# Tuning a minibinder against a DUF952 domain-containing protein

The starting design was a 94-residue minibinder that sat with its five strands against a DUF952 domain-containing protein from Actinomycetes. All structures and binding outcomes here are computed predictions, with no affinity measurements behind them.

Target sequence: MTEILHVAFRSQWFGSDGADAVAAAPYPVSGRGLTVADEGYVHCATRAQLAGVLERHYADVDPAELTVLVLDTALIEADGVEVRFEDTHGAGEDFPHVYAELRPSWVTRTEPVPAT

Starting binder: MKVEEYFSKFKFIGKYGKSKNYYAETPLPGTNVELFLMLEINKKKIEFVMVVKYNGKRFVAKYIADAKKVSAKEAFKKFFKEAMREALEWLKKQ

The two are predicted to dock like this:
Amino acid sequence: MTEILHVAFRSQWFGSDGADAVAAAPYPVSGRGLTVADEGYVHCATRAQLAGVLERHYADVDPAELTVLVLDTALIEADGVEVRFEDTHGAGEDFPHVYAELRPSWVTRTEPVPAT
Amino acid sequence: MKVEEYFSKFKFIGKYGKSKNYYAETPLPGTNVELFLMLEINKKKIEFVMVVKYNGKRFVAKYIADAKKVSAKEAFKKFFKEAMREALEWLKKQ
């Protein structure tokens, strides 16, 4: 699989003052309320896992505040960064993890989260 | 439905940072309305969130307790009763 997804708050990825198409730097976020410095990696999901992540972790968040970062694992690995599919959170399901802070060059596009 | 029955519906969905996260989705009895329940527990806090979605609108209630002062079950019992009262009042206004 060459595509993995990261759910981000728009204000964290694009910045409070940035245009929607321009990433704000830096982005030290691992996941909601977590940093890569503390976790060691970025929490991601496959396309099939996305709906469940939104339901279980973001149900209280207005979808308009979120964006989905579409990442290319080939670009990540070409930069020497490891992507592991693992169950470090103990849920009985493997999720993709990126072992460095996300770089804009790995994001092929962003997608909105549907309002539902 | 008894509060204990709602508490038993939580499924562990993973450890994120130092927190254990739990989720339950269950209908409000006698209605077509779904309750979305989230519970986050670590050594310092117990955080509960109730979400109700109705006609494209969303009710959200969030409660936090000191994990050193109260068990997760005790906190949930108190939080769920108050959140449910607020959610039902919100639904009447829709």
């Amino acid at each position: 699989m060459t595509e993995i997804l990261h759910v981000a708050f728009r204000s964290q990825w694009f910045g409070s003052d940035g245009a929607d198409a321009v990433a704000a730097a830096p982005y030290p976020v691992s996941g909601r309320g977590l940093t890569v410095a503390d976790e060691g990696y970025v929490h991601c999901a496959t396309r099939a896992q996305l709906a469940g992540v939104l339901e279980r972790h973001y149900a209280d968040v207005d979808p308009a505040e979120l964006t989905v970062l579409v990442l290319d694992t080939a670009l990540i690995e070409a930069d020497g960064v490891e992507v592991r599919f693992e169950d470090t959170h103990g849920a009985g399901e493997d999720f993709p993890h990126v072992y460095a802070e996300l770089r804009p060059s790995w994001v092929t596009r962003t997608e909105p989260v549907p309002a539902t | 439905m008894k509060v204990e029955e709602y508490f038993s519906k939580f499924k562990f969905i993973g450890k994120y940072g130092k927190s254990k996260n739990y989720y339950a989705e269950t209908p409000l009895p006698g209605t077509n309305v779904e309750l979305f329940l989230m519970l986050e527990i670590n050594k310092k806090k117990i955080e509960f969130v109730m979400v109700v979605k109705y006609n494209g609108k969303r009710f959200v209630a969030k409660y936090i307790a000191d994990a050193k002062k109260v068990s997760a079950k005790e906190a949930f019992k108190k939080f769920f009763k108050e959140a449910m009262r607020e959610a039902l009042e919100w639904l009447k206004k829709q």

The binder's first strand ran beside a target loop, with a backbone hydrogen bond between binder Lys15 and target His89. Binder Tyr16 rested against target His43, His57 and His89, and the backbone of binder Gly17 bonded to target Glu39. The other strands mainly covered target Glu55 through Val61, where a helix gives way to a loop. Each mutant was built on and compared with the template, meaning the best design up to that point.

## 1. Tyr23Leu and Val60His

Binder Tyr23, on strand 2, lay against target Glu55 and Arg56, while binder Val60, on strand 5, met target Asp60. The double mutant was predicted to bind much more weakly and had no reliable pose. Losing the tyrosine or crowding Asp60 with histidine could each have been responsible.

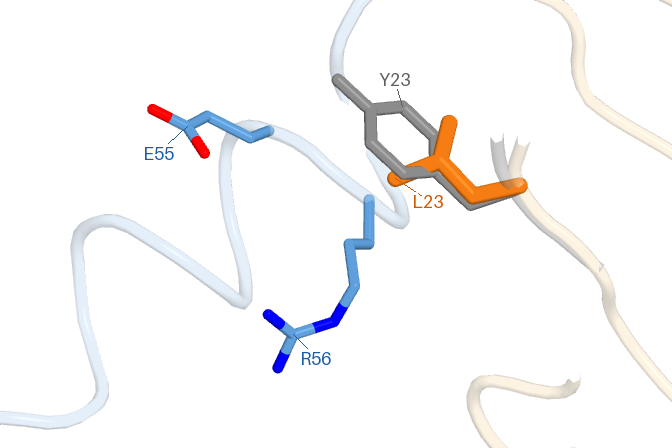
Tyr23Leu overlaid on the template's pose, with the old side chain in gray, the new one in orange and target Glu55 and Arg56 in blue. Here and below, any dashes link polar atoms that lie close in one sampled model; a bond that most other predictions lack is treated as absent in the text.

## 2. Phe36Ile and Arg85Lys

Neither binder Phe36, on strand 3, nor Arg85, in helix 2, had a consistent contact with the target. Predicted affinity was higher with the two substitutions, and this mutant became the template. Ile36 now met target Ala59, while Lys85 made no lasting contact. A compact, branched side chain may fit beside that alanine better than a ring does, although neither substitution was tested alone.

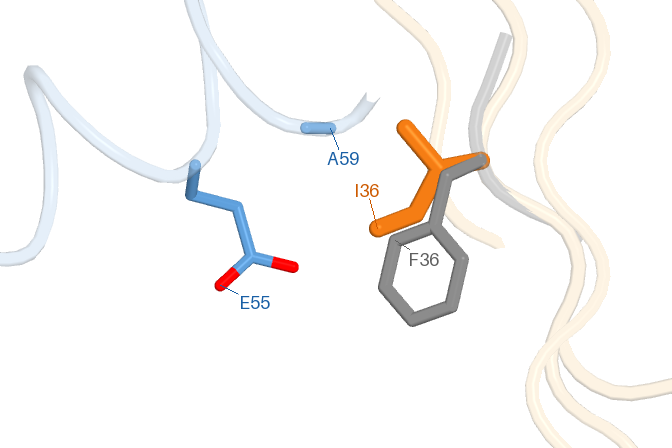
Phe36Ile with target Glu55 and Ala59.

## 3. Tyr23Phe

This substitution removed only the hydroxyl from binder Tyr23, which leaned on target Glu55 and Arg56. The mutant was expected to be a much weaker binder and could not be placed with confidence. Since the ring remained, the hydroxyl probably mattered, perhaps as a polar partner for this charged patch. Its loss may also have contributed in mutant 1.

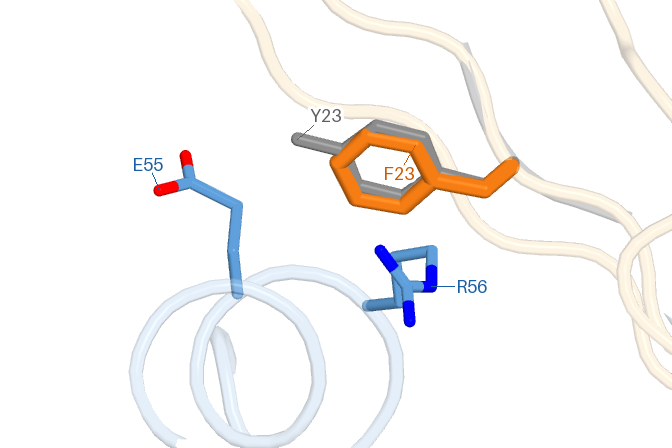
Tyr23Phe overlaid on the template's pose beside target Glu55 and Arg56.

## 4. Val51Ala

Binder Val51, on strand 4, nestled against target Ala59 and Asp60. With alanine there, predicted affinity was far lower, and no dependable complex emerged. Removing two methyl groups likely left a gap where the sheet had supported the target loop.

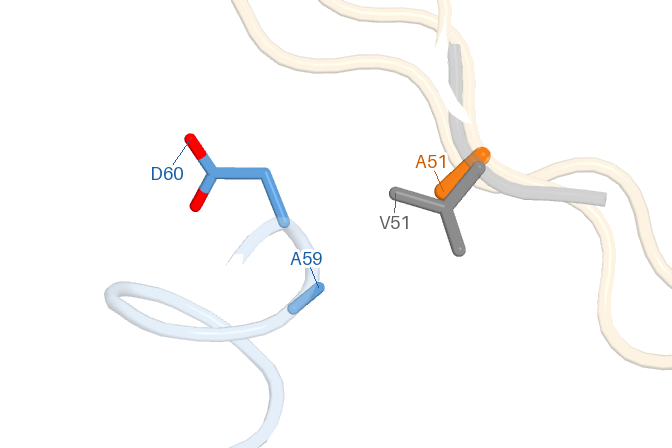
Val51Ala with target Ala59 and Asp60.

## 5. Phe12His

On strand 1, binder Phe12 lay over target Gly90. The histidine mutant was predicted to bind far more weakly, and its position on the target was uncertain. Glycine leaves its backbone open to a flat hydrophobic ring, and the smaller, more polar imidazole may have covered it poorly.

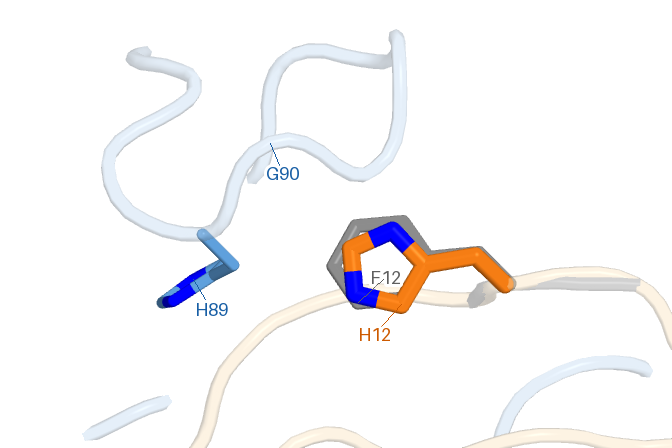
Phe12His overlaid on the template's pose near target His89 and Gly90.

## 6. Glu25Ala and Lys53Tyr

Binder Glu25, on strand 2, sat near the similarly charged target Glu55, and binder Lys53, on strand 4, only grazed target Thr116 in this template. Together, the substitutions gave a much lower predicted affinity, with no trustworthy pose. Removing a repulsion should ordinarily help, so the bulky tyrosine or alanine's poor preference for strands may have outweighed it. The pair did not separate these possibilities.

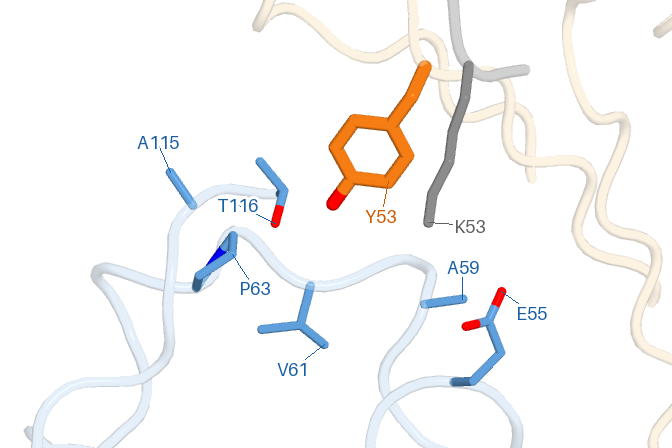
Lys53Tyr overlaid on the template's pose, with target residues including Ala59, Val61, Pro63 and Thr116.

## 7. Met38Phe

Binder Met38 reached from strand 3 to target His57. Phenylalanine was expected to make a far weaker binder, and no bound arrangement was convincing. Methionine can bend into a narrow space, which a rigid ring may have overfilled.

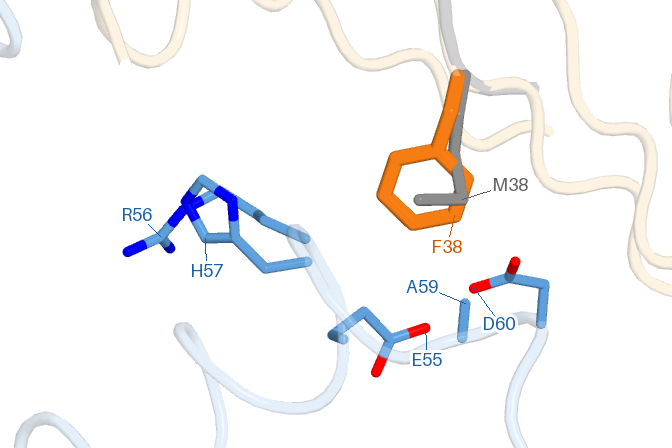
Met38Phe overlaid on the template's pose near target Glu55, Arg56, His57, Ala59 and Asp60.

## 8. Glu25Ser

Here binder Glu25, with its negative charge close to target Glu55, was changed alone. This mutant was predicted to bind more tightly and was carried forward as the template. Ser25 only brushed Glu55, so the gain probably came from relieving repulsion. In hindsight, losing this acid was unlikely to have been the problem in mutant 6.

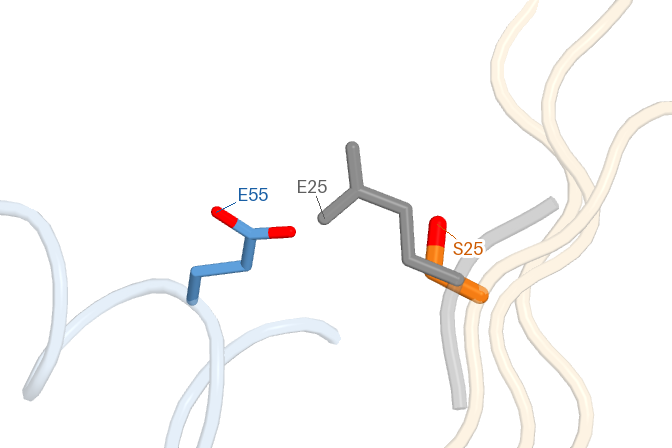
Glu25Ser beside target Glu55.

## 9. Val51Met

Methionine replaced binder Val51 at its contact with target Ala59 and Asp60. Predicted affinity was much lower, and the mutant had no well-defined pose. With both a smaller and a longer side chain faring badly, the site appeared to need valine's size, its strand-favoring branched shape, or both.

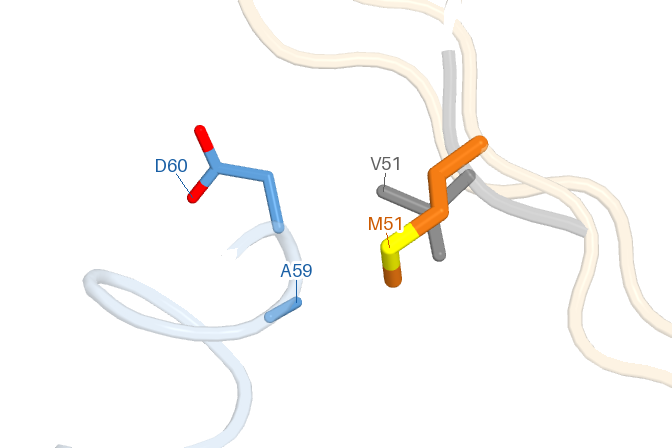
Val51Met with target Ala59 and Asp60.

## 10. Glu34Lys

This substitution reversed the charge of binder Glu34, a strand 3 residue with no persistent target contact. The mutant was expected to be a stronger binder and became the new template. Lys34 formed a salt bridge with target Glu55. Binder Ile36 also gained contact with Glu55, and binder Phe12 with target Ala91. As in mutant 8, making the surface near Glu55 less negative seemed to help, this time with a direct attraction as well.

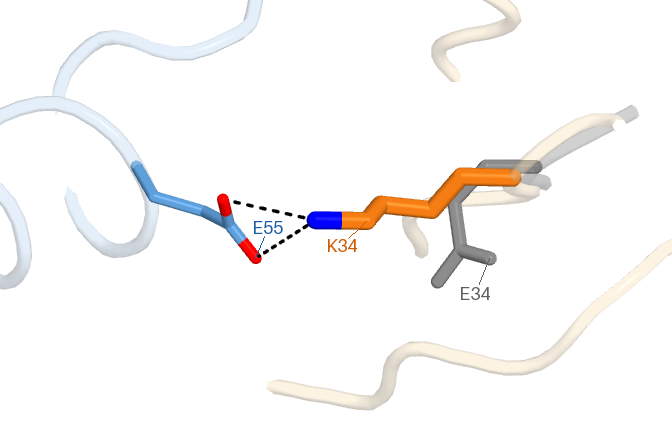
Glu34Lys beside target Glu55.

## 11. Arg58Val and Lys62Tyr

Both positions lay on binder strand 5. Arg58 hydrogen-bonded to the backbone of target Ala59 and leaned on target Pro63, while Lys62 formed a salt bridge with target Asp60 but sat near the positive target Arg32. The mutant was predicted to bind much more weakly, without a credible pose. Giving up these polar interactions probably cost more than any relief near Arg32, though each substitution's share was unknown.

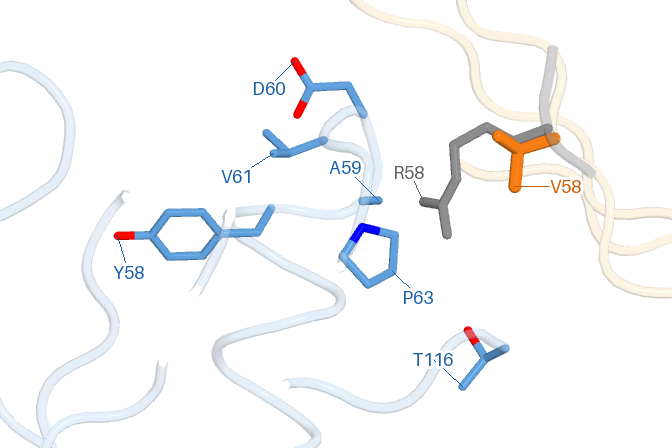
Arg58Val overlaid on the template's pose, with target residues including Ala59, Asp60, Val61 and Pro63.

## 12. Gly14Asp

Binder Gly14, on strand 1, made only glancing contact with target His89 and Ala91. Aspartate lowered the predicted affinity. It hydrogen-bonded to target His57 and pressed against His89 and Ala91, but other contacts suffered. Binder Tyr16 traded target His89 for Leu34, binder Phe12 lost target Ala91, and binder Ile36 lost target Glu55. Making room for a side chain apparently disturbed more than the new bond repaid.

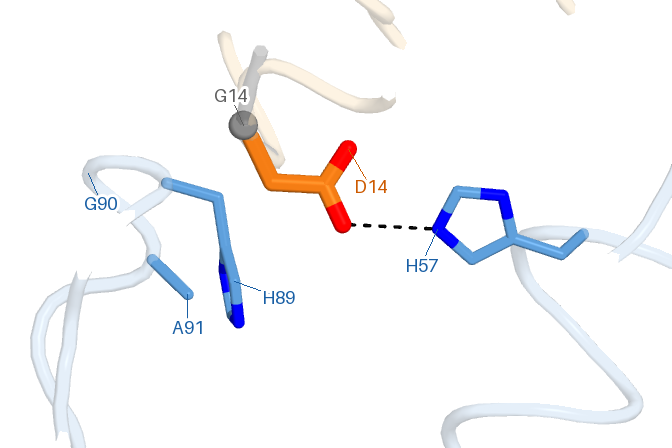
Gly14Asp with target His57, His89, Gly90 and Ala91.

## 13. Gly14Leu

The same binder glycine, at the edge of target His89 and Ala91, was next replaced with leucine. This mutant was expected to be a much weaker binder. Leu14 settled against target His57 and His89, while binder Tyr16 lost both and picked up target Leu34. Both substitutions at position 14 suggested that a side chain there competes with Tyr16 for room among the target histidines.

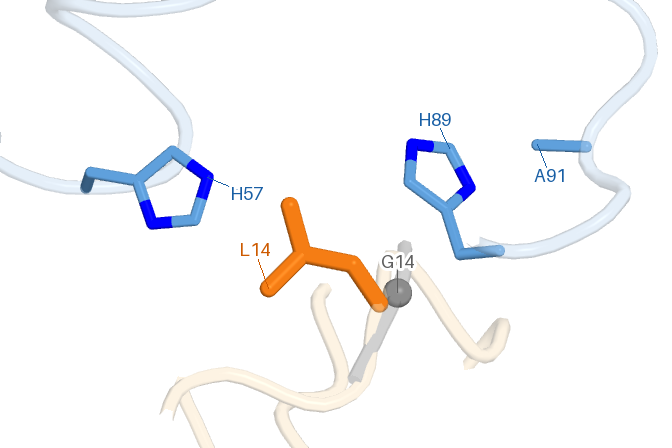
Gly14Leu with target His57, His89 and Ala91.

## 14. Lys34Asp and Arg58Lys

Binder Lys34 paired with target Glu55, and binder Arg58 engaged target Pro63 and the Ala59 backbone. The double mutant was predicted to bind more weakly. Asp34 had no stable target contact, and binder Ile36 lost Glu55 too. Lys58 no longer rested on Pro63 but bonded to the backbones of target Ala59 and Val61. The missing salt bridge seemed the likelier cause, given mutant 10, but Arg58Lys may have contributed.

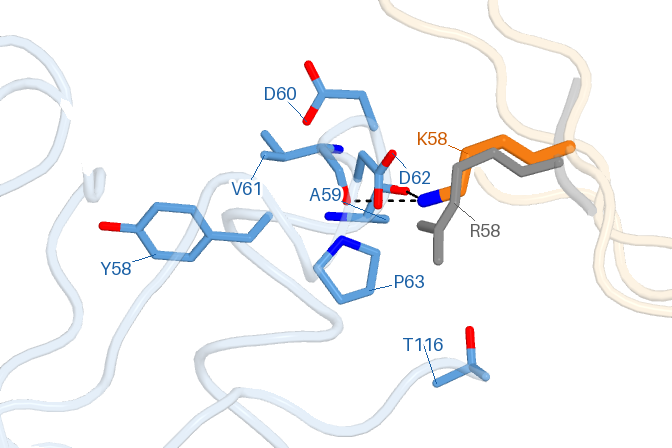
Arg58Lys with target Tyr58 through Pro63 and Thr116.

## 15. Lys15His and Arg58Phe

Binder Lys15 bonded backbone to backbone with target His89, while binder Arg58 met the target's Ala59 backbone and Pro63. Predicted affinity was far lower, and no pose could be trusted. Histidine could in principle keep a backbone bond, whereas a phenylalanine side chain cannot donate one. That pointed toward position 58, without ruling out position 15.

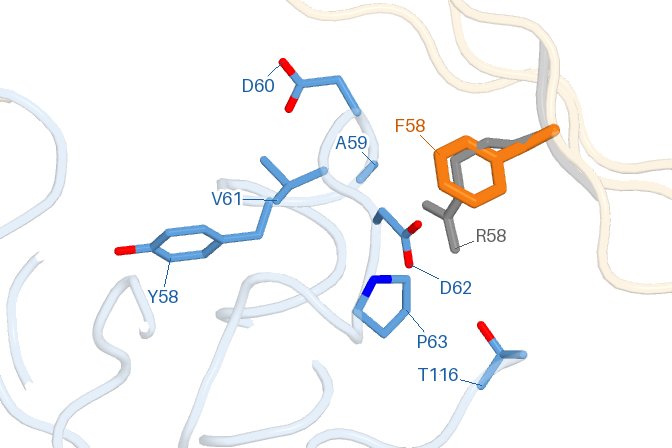
Arg58Phe overlaid on the template's pose, with target Tyr58 through Pro63 and Thr116.

## 16. Phe12Leu

In this template, binder Phe12 covered target Gly90 and Ala91. With leucine, the design was expected to be a weaker binder. Leu12 kept no regular contact with the target, although binder Tyr16 gained target Leu34. Taken with Phe12His, this suggested that the loop prefers a side chain that is both flat and hydrophobic.

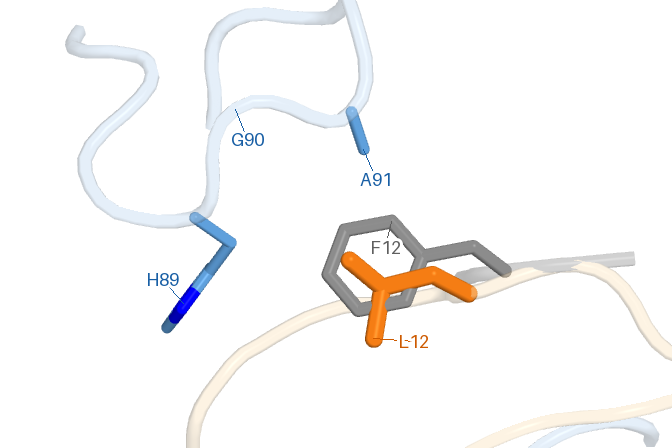
Phe12Leu with target His89, Gly90 and Ala91.

## The final design and what the target wants

The best design was mutant 10, which carried Glu25Ser, Glu34Lys, Phe36Ile and Arg85Lys. It had a confidently modelled interface and was predicted to bind much more tightly than the start.

Final binder: MKVEEYFSKFKFIGKYGKSKNYYASTPLPGTNVKLILMLEINKKKIEFVMVVKYNGKRFVAKYIADAKKVSAKEAFKKFFKEAMKEALEWLKKQ

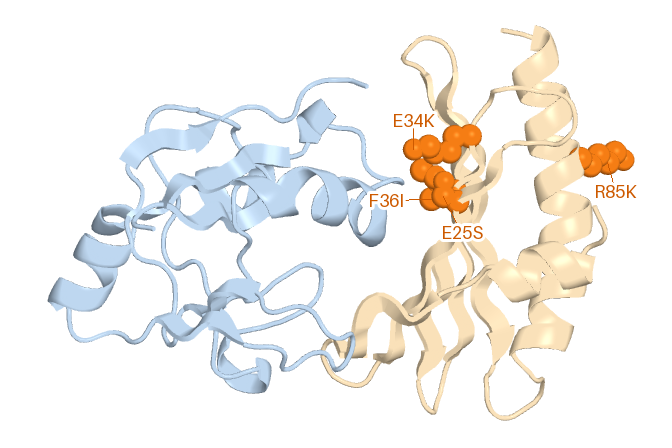
The final complex, with the target in pale blue, the binder in pale orange and the side chains that differ from the start as orange spheres.

Along the target's His89 to Ala91 loop, the predictions favored a closely fitting binder strand, with phenylalanine at 12, glycine at 14, a backbone hydrogen bond at 15 and Tyr16 among the target histidines. Around target Glu55, they favored a small neutral residue at binder position 25, a positive one at 34, and tyrosine at 23, which hydrogen-bonded to Glu55 in the final complex.

Against target His57, Ala59 and Asp60, the preferred binder surface was hydrophobic and closely sized, with flexible Met38, branched Val51 and probably Ile36. Paired substitutions gave less direct support for keeping Val60, a long hydrogen-bond donor at 58 and the Lys62 salt bridge to target Asp60.

The predictions argued against acids facing target Glu55 and, elsewhere on the binder, against removing the Tyr23 hydroxyl, resizing Val51, putting a rigid ring at 38 or giving up the phenyl ring at 12. They also disfavored a side chain at 14, even one that made new contacts of its own.